Q: The target is the Ig-like C2-type domain of human neurofascin: PTITKQSAKDHIVDPRDNILIECEAKGNPAPSFHWTRNSRFFNIAKDPRVSMRRRSGTLVIDFRSGGRPEEYEGEYQCFARNKFGTALSNRIRLQVS

The starting minibinder is: GAEERRERIDKLEEKFDKKIEKFKRTMRKEGVSEAKVEEGALFAQFDFDDKVEEVVEALPEDEVEAEKELLEKAMDEIIEKHEKLLLN

The two are predicted to dock like this:
Amino acid sequence: PTITKQSAKDHIVDPRDNILIECEAKGNPAPSFHWTRNSRFFNIAKDPRVSMRRRSGTLVIDFRSGGRPEEYEGEYQCFARNKFGTALSNRIRLQVS
Amino acid sequence: GAEERRERIDKLEEKFDKKIEKFKRTMRKEGVSEAKVEEGALFAQFDFDDKVEEVVEALPEDEVEAEKELLEKAMDEIIEKHEKLLLN
Repeated sequence: PTITKQSAKDHIVDPRDNILIECEAKGNPAPSFHWTRNSRFFNIAKDPRVSMRRRSGTLVIDFRSGGRPEEYEGEYQCFARNKFGTALSNRIRLQVS
Repeated sequence: GAEERRERIDKLEEKFDKKIEKFKRTMRKEGVSEAKVEEGALFAQFDFDDKVEEVVEALPEDEVEAEKELLEKAMDEIIEKHEKLLLN
């Protein structure tokens, strides 16, 4: 697969907004998407604030139910995979301004 | 319901985490570089995450024993796959 869109390497976000960490890729077959945070497997299913857009690697972190965006600062990397290989995003450093 | 299913899957994921730690120890004893051990462990975790999604989509939530059997079998298969990849 090939990464077609991703957040900037220095991804600075407004603490008043939900966090968006972009990762889009193309491939045949269509790729699956996984993330690391600080070089470790990031299990998004265990965090109710975190979701991934359909057919995409783009993460949305939603604070409508509370929480602080600073909790999510760190280094993220997206992996887009299919049976033919794996494409990696840049290492995306998320900082709250 | 869905909450009970998530709790069962969390426990299975914890079990898999323990298998991953054992896998890392075994690969280190076999002389596999730390970088390759960590990469193998990461891709094994991706494989299990994919399998969880597959099983959840395919099975009704009331198929508790089938879900457990499929995921536990997948744990062993995934670990064996990555052991073979790193040792060859």

A: Every structure and binding outcome here is predicted by computation, and none is measured.

Q: What does the binder change R6→Q do?

A: R6, on helix 1, only grazes target A45. Predicted binding is unchanged with glutamine, which grazes the same residue, so the charge seems to matter little. The starting design remains the parent, the design on which changes are made.

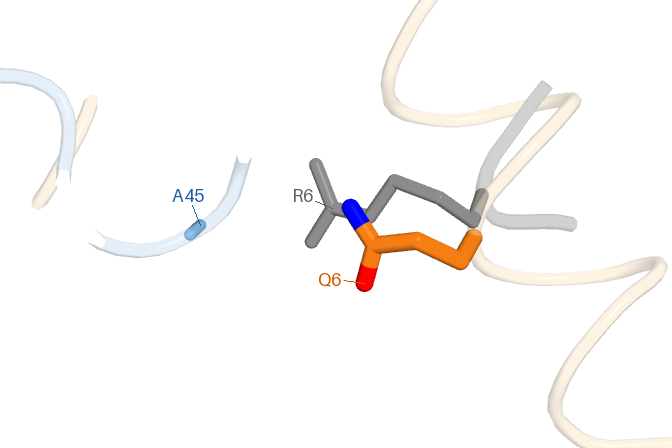
R6→Q near target A45, with the old side chain gray, the new one orange and the target blue. These views use one predicted model apiece and draw its polar contacts as dashes; some don't hold up in repeat predictions, and the text doesn't count them.

Q: What about L42→I, on helix 2?

A: L42 rests against target T36, F41 and F79. The calculation has no real preference, and the parent stays. Isoleucine keeps only T36. Elsewhere, binder E13 loses its contacts with target N43 and K46, and binder D49 its hydrogen bond to target H34. The contacts don't explain why these losses cost so little.

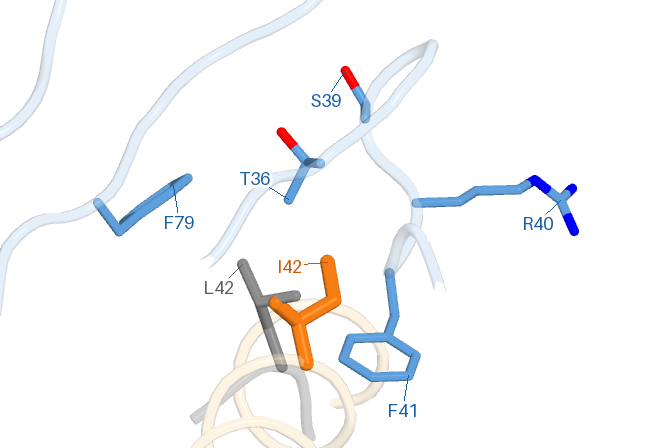
L42→I with target T36, F41 and F79.

Q: How does D10→E fare?

A: D10, on helix 1, just brushes target K46. Predicted binding holds level, so the change is not kept. The longer glutamate brushes target A45 instead, while binder D17 gains a salt bridge to K46. That bridge is apparently not enough to make a difference.

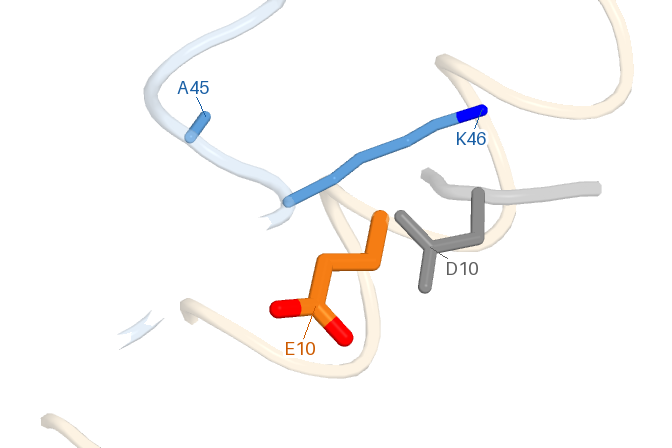
D10→E beside target A45 and K46.

Q: And F46→S?

A: F46 projects from helix 2 and lies against target H34, F41, F79 and R81. Serine is strongly disfavored by the calculation, and the binder can no longer be placed reliably. A small polar group probably cannot cover this largely aromatic patch.

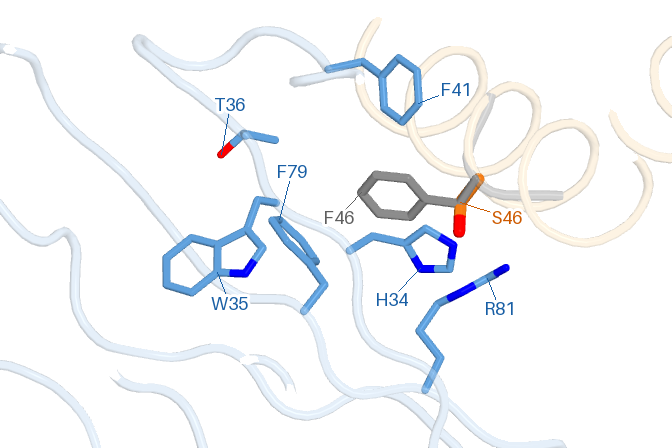
F46→S laid onto the parent's pose, with target H34, F41, F79 and R81.

Q: What happens with R6→F + F46→Y?

A: R6 lightly touches target A45, and F46 sits on the aromatic patch. Predicted binding is greatly reduced, with no dependable model of the complex. Tyrosine's hydroxyl may be hard to accommodate in the patch, but this step cannot separate the two changes.

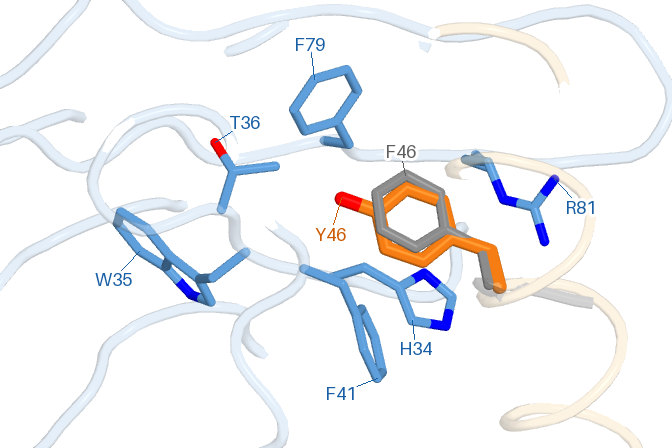
F46→Y superposed on the parent's pose, among target H34, F41, F79 and R81.

Q: What about F46→Q on its own?

A: This replaces the ring that meets target H34, F41, F79 and R81. The calculation heavily disfavors it and leaves the binder's position uncertain. Glutamine reaches farther than serine, but its polar amide is presumably a poor partner for the target's rings.

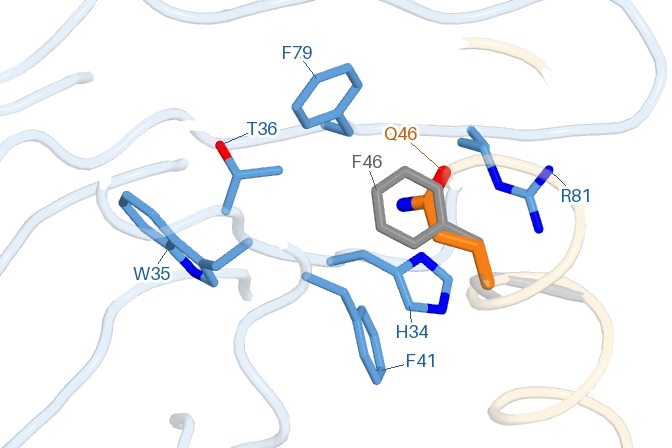
F46→Q set onto the parent's pose, facing target H34, F41, F79 and R81.

Q: And F46→M?

A: The same ring leaves the same patch, and predicted binding is essentially unchanged. Methionine lies against target H34, F41, F79 and R81 and adds a backbone hydrogen bond with H34. This suggests that a nonpolar side chain of suitable size can serve without being aromatic. With no gain, the parent keeps F46.

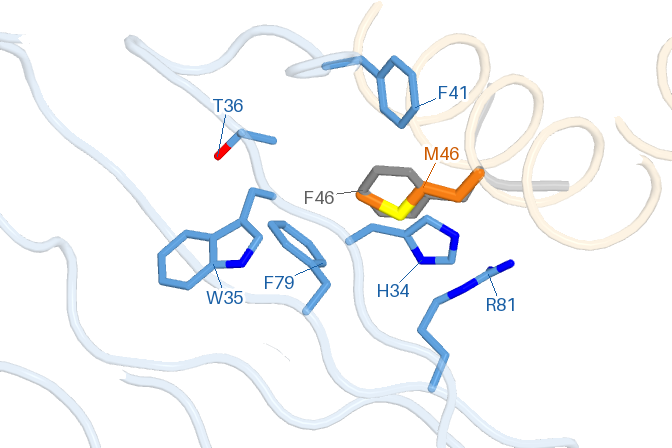
F46→M with target H34, F41, F79 and R81.

Q: What does D50→S do?

A: D50, a turn along helix 2 from F46, hydrogen-bonds to target H34 and forms a salt bridge with target R81. Serine sharply reduces predicted binding, and no trustworthy arrangement emerges. Being shorter and neutral, it probably cannot engage both partners as the carboxylate does.

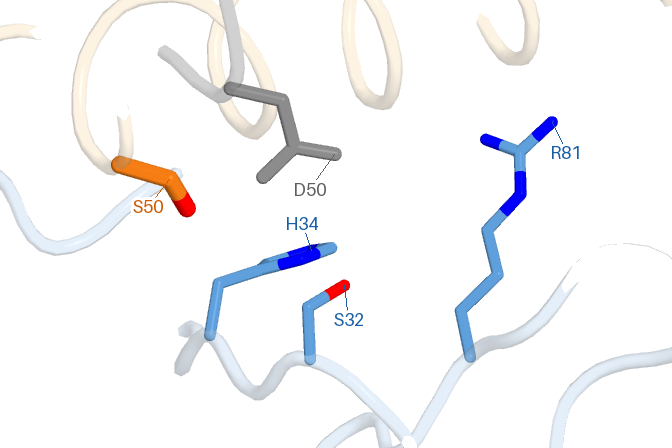
D50→S near target S32, H34 and R81.

Q: How about D47→W?

A: D47, also on helix 2, makes its own salt bridge to target R81. Tryptophan is strongly disfavored, and the model cannot settle on a complex. The lost charge, the added bulk or both could be responsible.

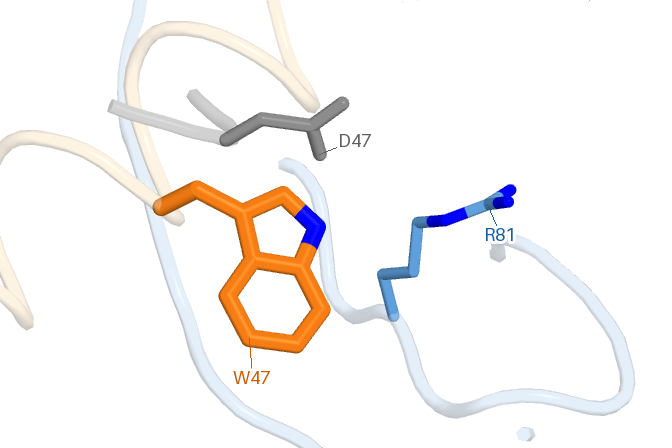
D47→W next to target R81.

Q: What comes of F46→A?

A: Alanine trims the side chain covering target H34, F41, F79 and R81 to a methyl group. Predicted binding is much reduced, and the binder has no reliable placement. Nonpolar character alone seems insufficient without the size to fill the space.

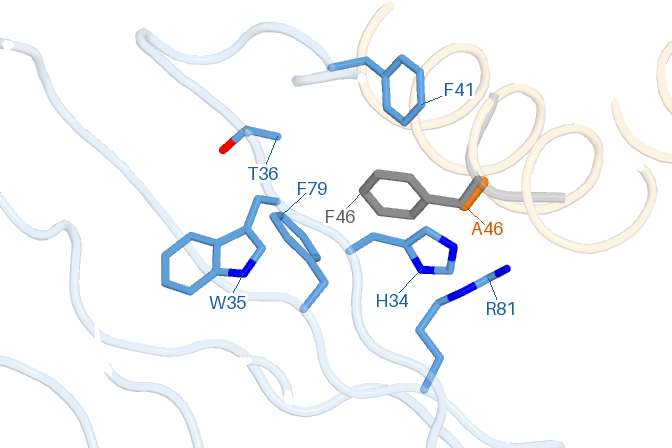
F46→A overlaid on the parent's pose, with target H34, F41, F79 and R81.

Q: And E13→R + F46→N together?

A: E13, on helix 1, hydrogen-bonds to target N43 and leans on target K46, while F46 occupies the aromatic patch. The calculation disfavors the pair by a wide margin and gives no credible complex. The serine and glutamine results make asparagine a likely cause, though arginine near the positive K46 could contribute too. Neither change is isolated here.

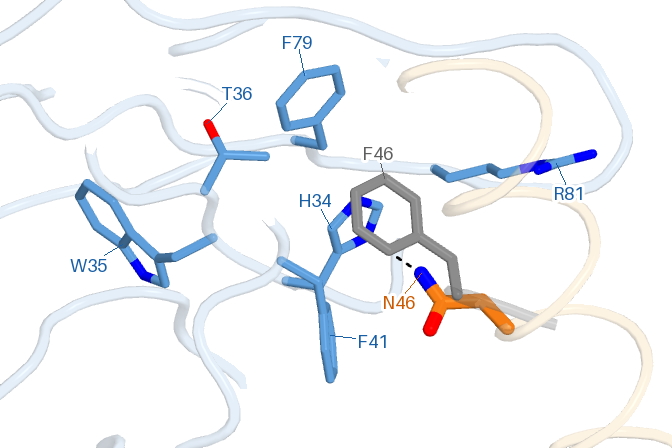
F46→N among target H34, F41, F79 and R81.

Q: What about D47→A?

A: This removes the carboxylate that D47 offers to target R81. Predicted binding is reduced, though less severely than with tryptophan. Alanine makes no lasting contact with the target, and binder D50 loses its salt bridge to R81 as well. D47 may therefore help hold the arginine where D50 can reach it.

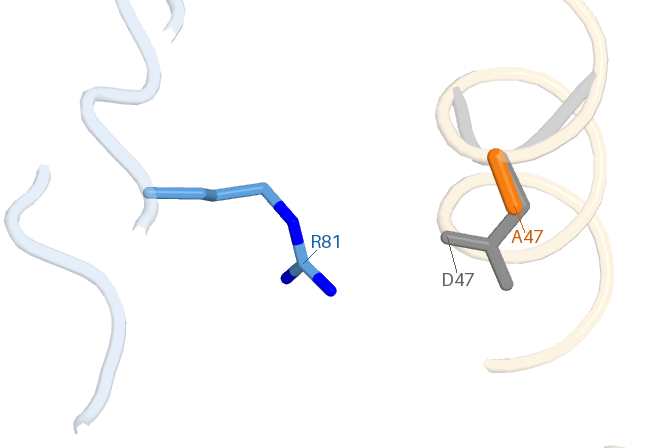
D47→A beside target R81.

Q: How does D50→H fare?

A: D50 is the acid linking target H34 and R81. Histidine is heavily disfavored by the calculation, leaving the bound arrangement unresolved. It can hydrogen-bond, but it is bulkier and mostly neutral. Together with the serine result, this points to a need for negative charge. The parent is still the starting design.

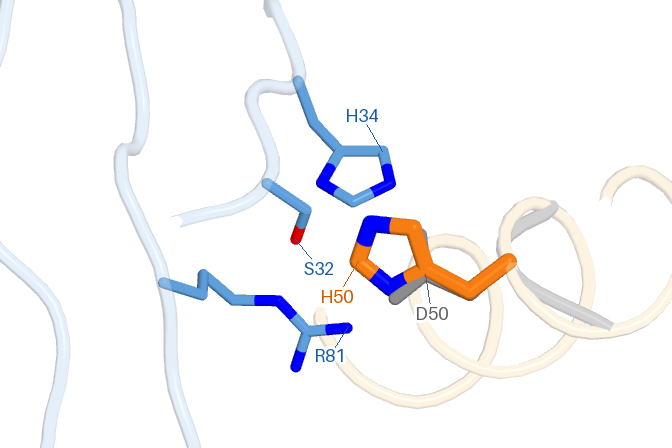
D50→H laid onto the parent's pose, with target S32, H34 and R81.

Q: What happens with D10→I + E14→N?

A: Both are on helix 1, where D10 skims target K46 and E14 has no persistent target contact. Predicted binding is greatly improved, and this variant becomes the parent.

I10 now nestles against K46, N14 hydrogen-bonds to it, and binder D17 forms a salt bridge with it, while binder E13 stops leaning on it. Lysine has a hydrocarbon stem and a charged tip, so a nonpolar neighbor combined with polar partners plausibly suits it. Neither change can take the credit alone, and the D17 bridge also appeared with D10→E, without benefit.

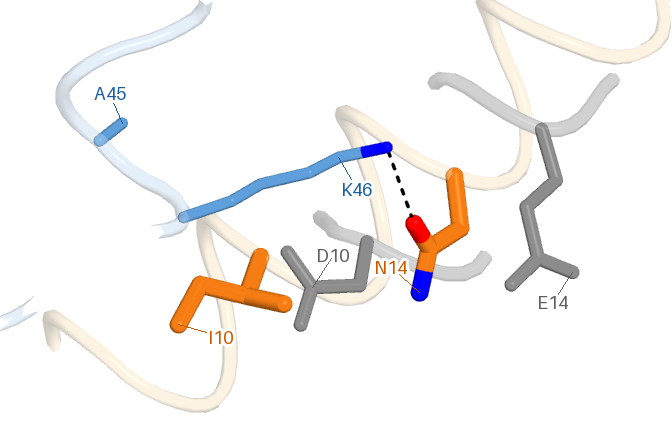
D10→I + E14→N with target A45 and K46.

Q: On that parent, what does D49→A do?

A: D49, on helix 2, hydrogen-bonds to target H34 and presses against both H34 and target F41. Alanine is favored by the calculation and is carried forward. It only grazes those residues, but binder L42 regains the packing against target F79 seen in the starting design. Perhaps keeping a charge beside the aromatic patch costs more in lost hydration than the hydrogen bond returns.

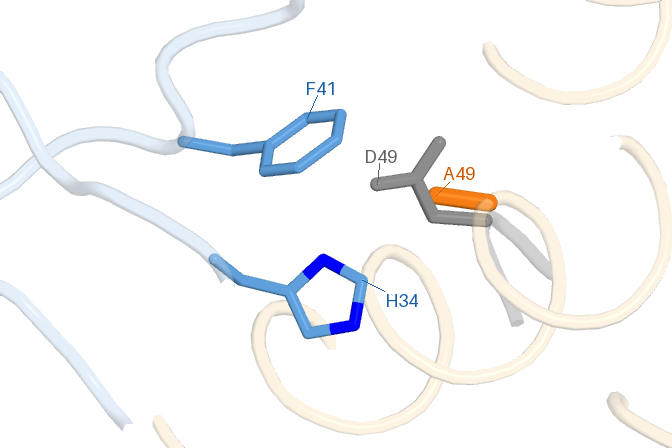
D49→A beside target H34 and F41.

Q: And R6→A?

A: In the current parent, R6 lies against target P48. Predicted binding stays about the same, so the parent keeps arginine. Alanine has no stable contact with the target, which suggests that touching P48 adds little.

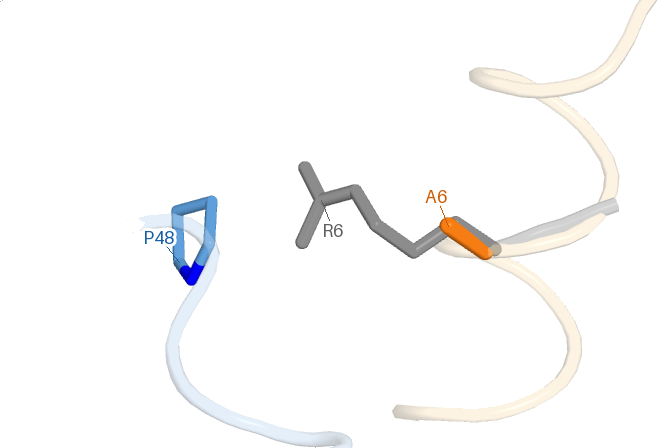
R6→A near target P48.

Q: What about E13→Y?

A: E13 at this point hydrogen-bonds to target N43. Tyrosine improves predicted binding and joins the parent. It trades the hydrogen bond for packing against target N43 and A45. A broad ring probably covers this surface better, whereas an exposed hydrogen bond has to compete with water.

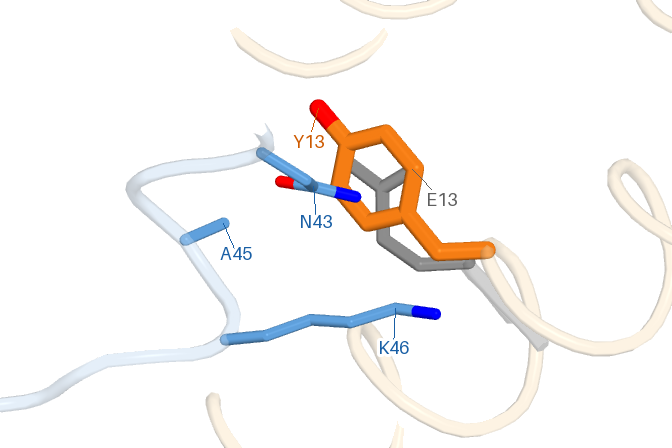
E13→Y with target N43, A45 and K46.

Q: How does F46→W fare?

A: F46 still sits against target H34, F41, F79 and R81. The calculation strongly disfavors tryptophan, and the parent stays. The larger ring meets the same residues and adds a backbone hydrogen bond with R81, but binder L42 and F43 both lose their packing on target F79. It seems too big for the site, displacing its neighbors on the helix.

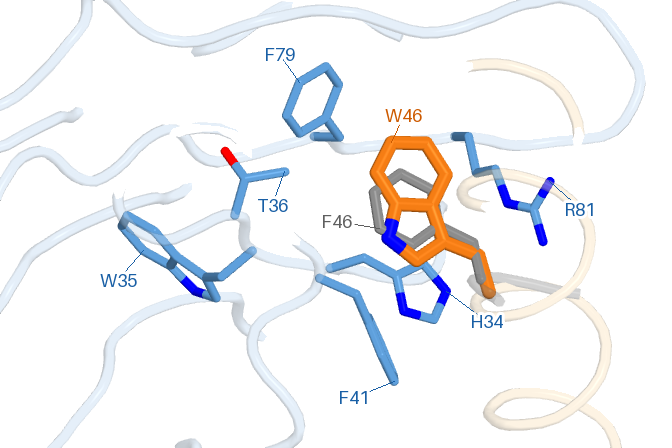
F46→W among target H34, F41, F79 and R81.

Q: Which design ranks best overall?

A: The one carrying D10→I + E13→Y + E14→N + D49→A. Its predicted binding is greatly improved over the start, and its interface is modelled with confidence. Its sequence is: GAEERRERIIKLYNKFDKKIEKFKRTMRKEGVSEAKVEEGALFAQFDFADKVEEVVEALPEDEVEAEKELLEKAMDEIIEKHEKLLLN

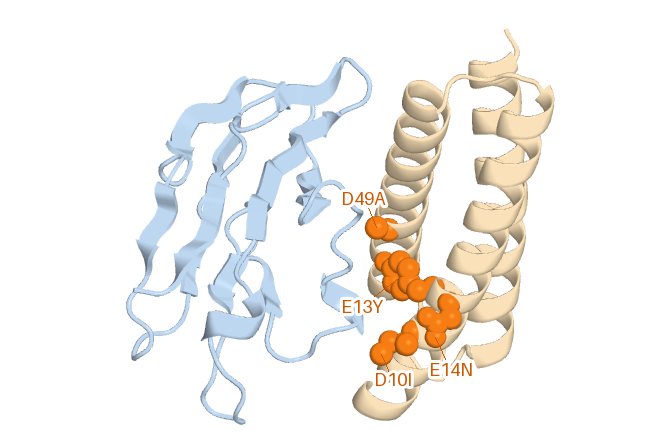
The whole final complex, with the target pale blue, the binder pale orange and the side chains that differ from the start as orange spheres.

Q: So what does this target want from a binder?

A: On helix 2, the predictions favor a fairly large nonpolar side chain at position 46, phenylalanine or methionine, against target H34, F41, F79 and R81. Binder L42, F43 and Q45 pack around it, with isoleucine tolerated at 42. They also favor aspartates at 47 and 50 to pair with target R81, with D50 hydrogen-bonding to target S32 and H34 as well. At 49, alanine is preferred to aspartate.

On helix 1, they favor surrounding target K46 with nonpolar I10, polar N14 and acidic D17, and laying Y13 over target N43 and A45. Binder position 6 appears to matter little.

The predictions argue against small, polar or oversized side chains at binder position 46, and against giving up the acid at either 47 or 50.